# Reshaping a minibinder against an Lcl C-terminal domain protein

A tryptophan on a β-strand marks this site on the target, a bacterial Lcl C-terminal domain-containing protein. Its indole ring offers both a broad surface for packing and a hydrogen-bond donor. Nearby lie a serine-rich loop and a strand bearing a phenylalanine.

Target sequence: MQNMIKKCGISATGTWGISAILAFSCLLLLTSPCRAANFTVNGNGTVTDNLTRLMWQQEDDEVLRNWDAAIDYCETLALAGYEDWRLPNIRELQSITDDSRYDPAIDSVAFPGTDSTLYRSSSTSASMAENSWSVNFSNGNVSSNFKTNNYFVRCVRGGK

Starting binder, 83 residues long: SYVEELIEALEKLKEHGVYSPDVADYIIDGVRKADAGEEDPSAISIEELEALLEEAEELQERNPYKQKLLEEFREALEKVKNQ

Backbone model:
């Protein structure tokens, strides 16, 4: 909020009569249900989810991986001085979908370059050990897929 | 038959992306093998179908249309379970 003041006239001074009207208008804008930013772009290739406190790899590497390779990729990732990256579970991966968007169903300012297709989670299907759950970022849908299929990967850290 | 109703419910789940087409076909083939009495590791039991259903219901909670399709699957599964 650096324009703190440009917003609704947080700057400046004025006569009380007119200032009261302007101050009221600015207060209404300040008290509008502005959505707090869901994500903080850290500027080092990571994004913090302000609701979950998870830290996400900002841009994936555009490489399709099977389940085992996806786990290994995240476990060996060194990014932004961290080495505790991991493949997200399905609930964590779902948590960054944005139901108000599609193609991709994600905040594309926070997560630029996200492909509108399947991203892999670490979550094994309880009933089919050969399967894991994935999120399709074209629409935010979850699907069960063979671990041998190749999908994109976005690593996460924290929260666990 | 109730098994055919179950397979029909699974085909709808496939069509709407609850399971990828290859996974859905695997599940459907497993149901057919179990119905035929085949002793095959890929035959799918009632308990496995219940676990699949419960897992999908939890993961699709934000999609009301898929929840309705899962209800149809649950109803068909209960019929097979109780026959």
């Amino acid at each position: 909020m650096q324009n703190m003041i440009k917003k609704c006239g947080i700057s400046a001074t004025g006569t009380w009569g007119i200032s009261a009207i302007l101050a009221f208008s600015c207060l209404l804008l300040l008290t509008s249900p502005c959505r707090a930013a869901n994500f903080t772009v850290n500027g080092n290739g990571t994004v913090t989810d302000n609701l979950t406190r998870l830290m996400w790899q900002q841009e994936d590497d555009e490489v399709l991986r099977n389940w085992d390779a996806a786990i290994d990729y995240c476990e060996t990732l060194a990014l932004a001085g961290y080495e505790d990256w991991r493949l997200p579970n399905i609930r964590e991966l779902q948590s960054i979908t944005d139901d108000s968007r599609y193609d991709p169903a994600i905040d594309s300012v926070a997560f630029p370059g996200t492909d509108s297709t399947l991203y892999r989670s670490s979550s094994t299907s309880a009933s089919m050990a050969e399967n894991s759950w994935s999120v399709n970022f074209s629409n935010g849908n979850v699907s069960s897929n063979f671990k041998t299929n190749n999908y994109f990967v976005r690593c996460v850290r924290g929260g666990k | 038959s109730y098994v055919e109703e179950l397979i029909e419910a699974l085909e709808k789940l496939k069509e709407h992306g609850v399971y990828s087409p290859d996974v859905a076909d695997y599940i459907i083939d497993g149901v057919r093998k179990a119905d035929a009495g085949e002793e095959d590791p890929s035959a799918i039991s009632i308990e496995e179908l219940e676990a699949l259903l419960e897992e999908a219901e939890e993961l699709q909670e934000r999609n009301p249309y898929k929840q309705k399709l899962l209800e149809e699957f649950r109803e068909a599964l209960e019929k097979v379970k109780n026959q």

Nothing here is measured: every structure and every effect on binding is a computed prediction. Each step makes one or more substitutions in the current lead, which at first is the starting binder.

## Step 1: Ala56→Tyr/Asn63→Ser

Ala56, in the binder's third helix, grazes target Trp133, while Asn63, in the following loop, brushes target Asn141.

The interaction made by this variant is predicted to keep the strength of the current lead, and neither substitution is adopted. Tyr56 rests against target Trp133 and Val142, but Ser63 finds no lasting partner. Binder Ser20 and Gln60 also each lose a hydrogen bond to the target backbone, at Ser144 and Val142 respectively, which may offset the added packing.

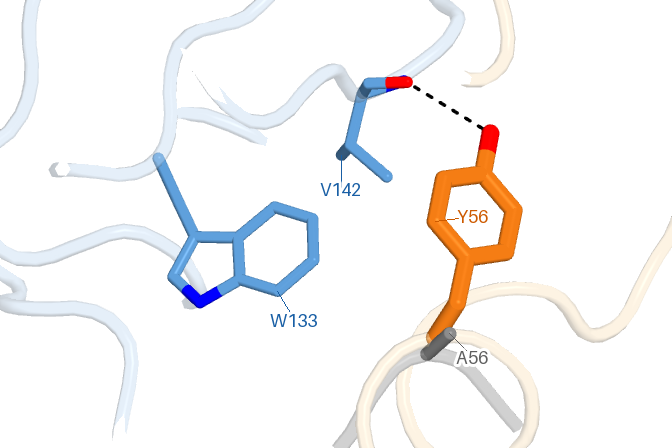
Ala56→Tyr, with the old side chain in gray, the new one in orange, and target Trp133 and Val142 in blue. Here and below, any dashes link polar atoms that lie close in one sampled model; the text counts only contacts that most of the models share.

## Step 2: Arg62→Thr

Arg62 sits in the loop after the binder's third helix and has no persistent contact with the target.

As far as predicted binding goes, Arg62→Thr is neutral, so the lead stands. Threonine makes no lasting contact either, suggesting that arginine's length and charge contribute little here.

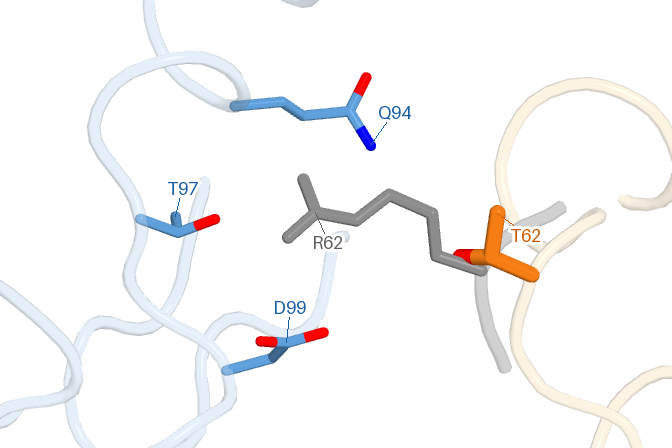
Arg62→Thr, shown with target Gln94, Thr97 and Asp99.

## Step 3: Glu48→Tyr

Glu48, in the binder's third helix, has no regular partner on the target.

The variant's modelled engagement with the target likely remains steady, and the lead is unchanged. Tyr48 hydrogen-bonds to the backbone of target Ser127 and lies against Ser127 and Met128. Such contacts may only repay the cost of immobilizing a large side chain and stripping away its water.

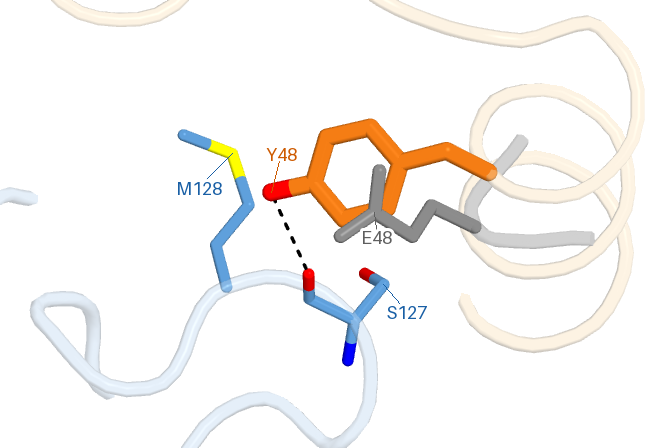
Glu48→Tyr, shown with target Ser127 and Met128.

## Step 4: Glu8→Ala/Glu48→Gln

Binder Glu8 lies in the first helix and Glu48 in the third. Neither touches the target consistently.

The predicted interaction gains strength, and this variant becomes the current lead. Neither Ala8 nor Gln48 forms a stable contact, so the contacts do not explain the gain. Removing two negative charges could alter long-range electrostatics, and alanine generally suits helices, but neither substitution can be credited alone.

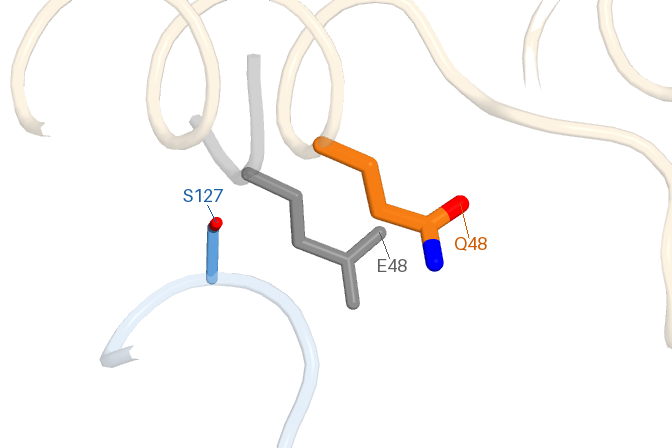
Glu48→Gln, shown with target Ser127.

## Step 5: Gly17→Val/Ala51→Tyr

Gly17, in the loop after the binder's first helix, skims target Val142 and Ser143. Ala51, in its third helix, sits against target Ser127.

For predicted binding, the pair is severely detrimental and is discarded. The variant cannot be placed reliably on the target, leaving its contacts unknown. Branched valine may strain the loop, or tyrosine may crowd a space that fits alanine; this step cannot separate the two.

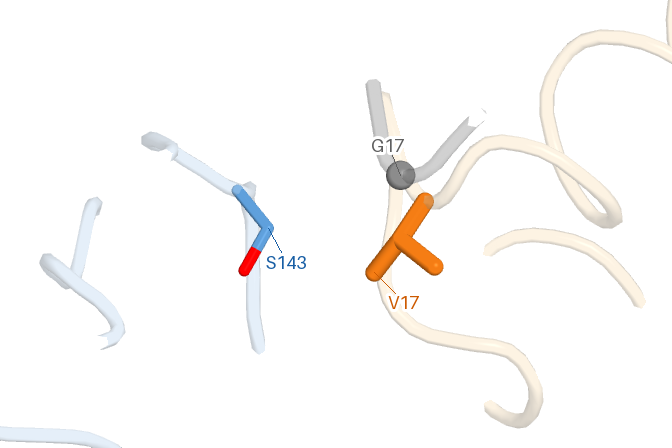
Gly17→Val, shown with target Ser143.

## Step 6: Leu52→Glu

Leu52, in the binder's third helix, leans on Ser127 and Met128 of the target loop.

Computed engagement likely holds steady, and the lead keeps leucine. Glu52 hydrogen-bonds to target Ser125 and Ser127. Meanwhile, binder Val23 gains packing with target Ser144, and binder Glu55 loses its hydrogen bond to target Ser125. The loop seems to accept polar bonding in place of hydrophobic packing, though the two glutamates may compete for one serine.

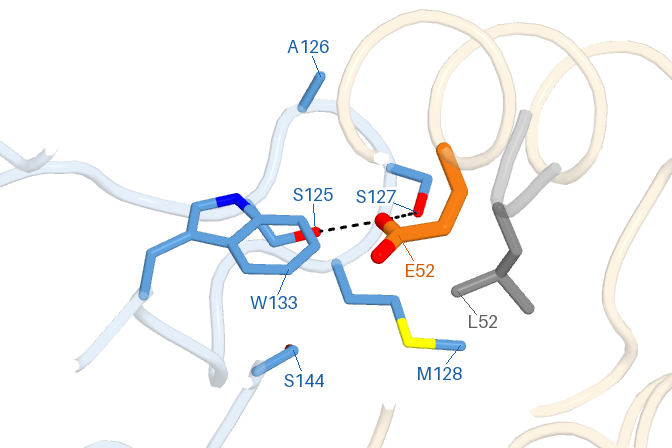
Leu52→Glu, shown with target Ser125, Ala126, Ser127, Met128, Trp133 and Ser144.

## Step 7: Asp22→His

Asp22, in the binder's second helix, lies against target Phe146 and hydrogen-bonds to target Asn149.

The interaction is predicted to lose a great deal of strength against the current lead, so aspartate stays. No dependable bound arrangement emerges. A bulkier, mostly neutral imidazole may be unable to reproduce the fit and hydrogen bonding of a short carboxylate.

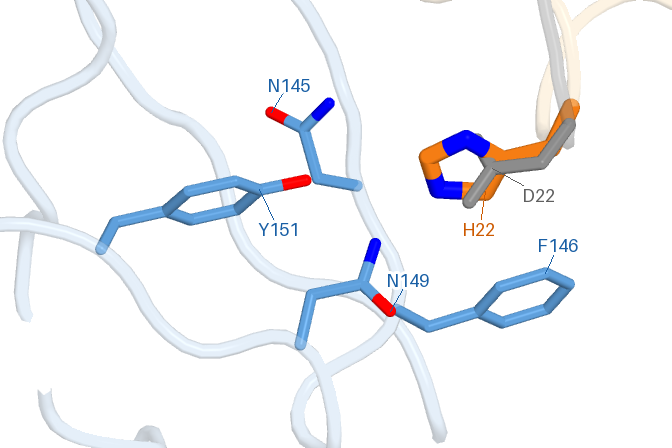
Asp22→His, shown with target Asn145, Phe146, Asn149 and Tyr151.

## Step 8: Val23→Tyr/Leu59→Ala

Val23, in the binder's second helix, nestles against target Asn145 and Phe146. Leu59, in its third, meets target Ile90 and Trp133.

As far as binding goes, the combination is expected to be highly detrimental, and it is dropped. The binder's position on the target becomes uncertain. Tyrosine might overfill valine's space, while alanine might leave hydrophobic surface uncovered. Either or both could be responsible.

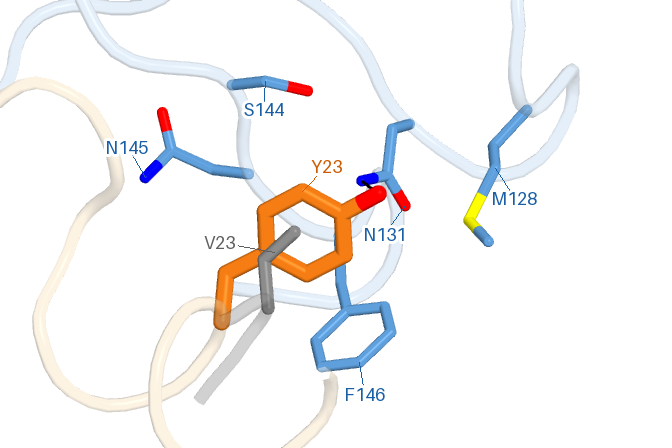
Val23→Tyr, shown with target Met128, Asn131, Ser144, Asn145 and Phe146.

## Step 9: Asp22→Leu

This substitution puts a nonpolar side chain in place of binder Asp22, which touches target Phe146 and bonds to target Asn149.

Predicted engagement likely fades sharply, and the lead is retained. There is no trustworthy placement to inspect. Leucine could in principle pack against phenylalanine, but its side chain cannot hydrogen-bond. Together with the histidine result, this suggests that aspartate's compact size, charge or bonding geometry matters.

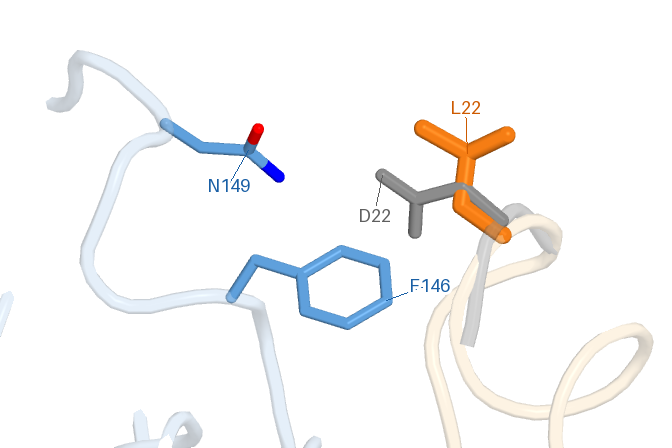
Asp22→Leu, shown with target Phe146 and Asn149.

## Step 10: His16→Thr

His16, at the end of the binder's first helix, makes only glancing contact with target Asn141.

The modelled interaction keeps the strength of the current lead, and the substitution is not carried forward. Thr16 has no regular target partner, so histidine's light touch probably adds little.

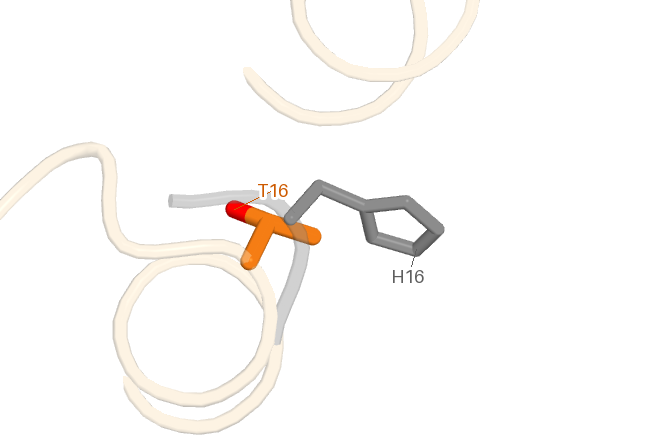
His16→Thr, with no target residue near enough to be drawn.

## Step 11: Glu55→Tyr

Glu55, in the binder's third helix, hydrogen-bonds to target Ser125, Ser127 and Trp133 and to the backbone of Ala126. It also fits against target Ser125, Ala126 and Trp133.

For computed binding, Glu55→Tyr is strongly detrimental, so glutamate remains. The variant has no well-defined position on the target. A carboxylate accepts hydrogen bonds from several directions, a network that tyrosine's hydroxyl, on its bulky ring, probably cannot maintain.

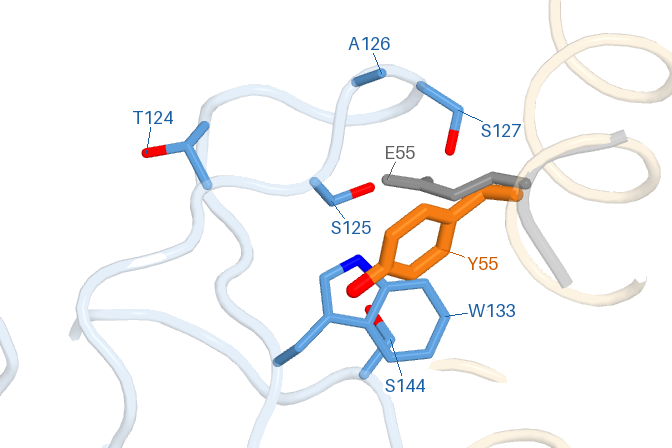
Glu55→Tyr laid onto the current lead's pose, with target Thr124, Ser125, Ala126, Ser127, Trp133 and Ser144.

## Step 12: Glu38→Val/Leu52→Glu

Glu38 lies in a binder loop and has no sustained target contact. Binder Leu52 rests on target Ser127 and Met128.

The variant's predicted engagement likely stays level, and neither substitution is kept. Val38 finds no lasting partner, while Glu52 again hydrogen-bonds to target Ser125 and Ser127, also packing against the latter. Since Leu52→Glu alone fares similarly, Glu38→Val appears to matter little.

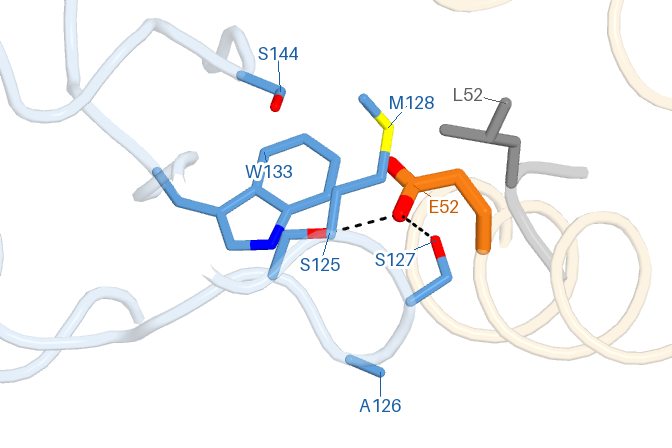
Leu52→Glu, shown with target Ser125 through Met128, Trp133 and Ser144.

## Step 13: Ser20→Thr/Glu55→Tyr

Ser20, in the loop before the binder's second helix, pairs backbone to backbone with target Ser144, and also hydrogen-bonds to that backbone and to target Asn145. Binder Glu55 links the target's serine-rich loop with Trp133.

The interaction is predicted to be far weaker than that of the current lead, which stays in place. No reliable complex emerges. Glu55→Tyr alone does comparable harm, so loss of its network could suffice, and the effect of threonine's extra methyl group remains unknown.

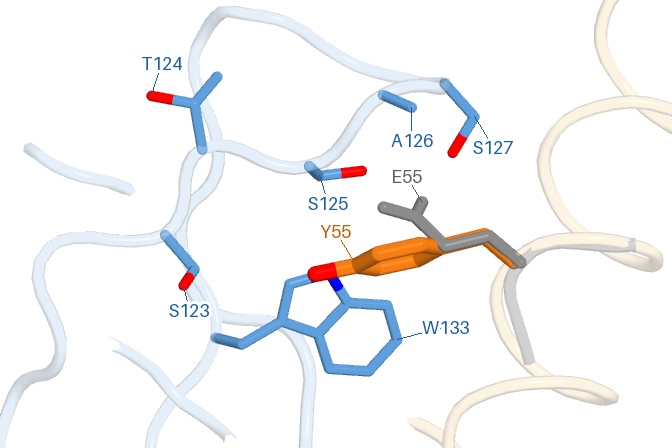
Glu55→Tyr laid onto the current lead's pose, with target Ser123 through Ser127 and Trp133.

## Step 14: Gly17→Asn

The binder's loop residue Gly17, which lightly touches target Val142 and Ser143, receives a polar side chain.

As far as predicted binding goes, this is detrimental, and glycine is kept. The variant's placement is too uncertain to assign contacts. The loop may need glycine's small size or backbone freedom, a reading that also fits the valine-containing variant of step 5.

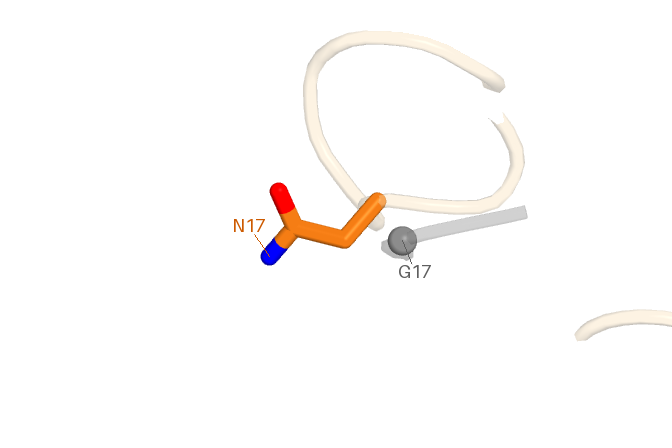
Gly17→Asn, with no target residue close enough to be shown.

## Step 15: Lys66→Ile

Lys66, in the binder's fourth helix, hydrogen-bonds to target Asn141.

The variant's modelled engagement likely intensifies greatly, and it becomes the current lead. Ile66 has no persistent target contact, but the backbone of binder Gly17 gains a hydrogen bond to target Ser143. Replacing the flexible, charged lysine may let the binder settle better along the target strand, although the contacts alone do not explain so large a gain.

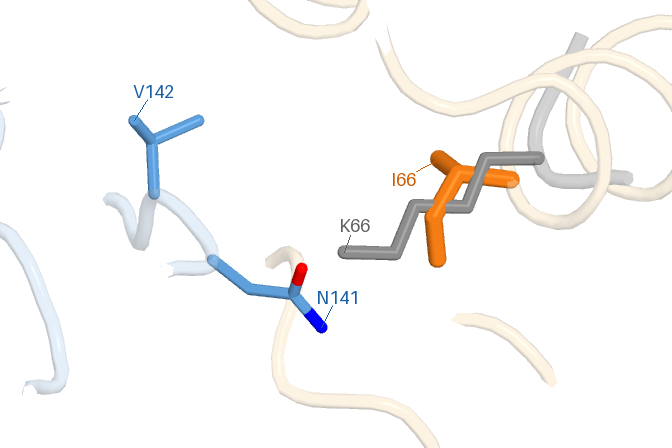
Lys66→Ile, shown with target Asn141 and Val142.

## The resulting design

The best design carries Glu8→Ala/Glu48→Gln/Lys66→Ile. It is predicted to bind far better than the starting binder, with a confidently modelled interface.

Final sequence: SYVEELIAALEKLKEHGVYSPDVADYIIDGVRKADAGEEDPSAISIEQLEALLEEAEELQERNPYIQKLLEEFREALEKVKNQ

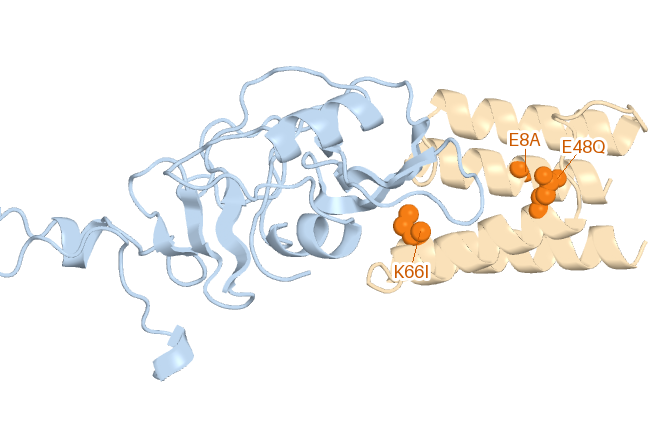
The whole final complex, with the target in pale blue, the binder in pale orange, and side chains that differ from the start as orange spheres.

## What this target wants from a binder

The predictions favor two binder carboxylates: Glu55, bonded to target Trp133 and the Ser125–Ser127 loop, and Asp22, beside target Phe146 and bonded to Asn149. They also favor glycine at binder position 17, in a loop whose backbone bonds to target Ser143 through Gly17 and to target Ser144 through Val18 and Ser20. Binder Gln60 and Asn63 add hydrogen bonds to the same strand, at Val142 and Asn141.

Nonpolar and aromatic side chains complete the modelled interface. Binder Val23 and Tyr26 cover target Phe146; binder Tyr26, Ile27 and Leu52 meet target Met128; and binder Leu59 rests on target Trp133. Position 52 also tolerates glutamate.

The predictions disfavor histidine or leucine at binder position 22, tyrosine at 55 and asparagine at 17, along with the pairs Gly17→Val/Ala51→Tyr and Val23→Tyr/Leu59→Ala. Variants with extra tyrosine contacts at 48 or 56 show no computed advantage. What the predictions reward is an intact central interface combined with Ile66 and the Ala8/Gln48 pair, none of which steadily touches the target.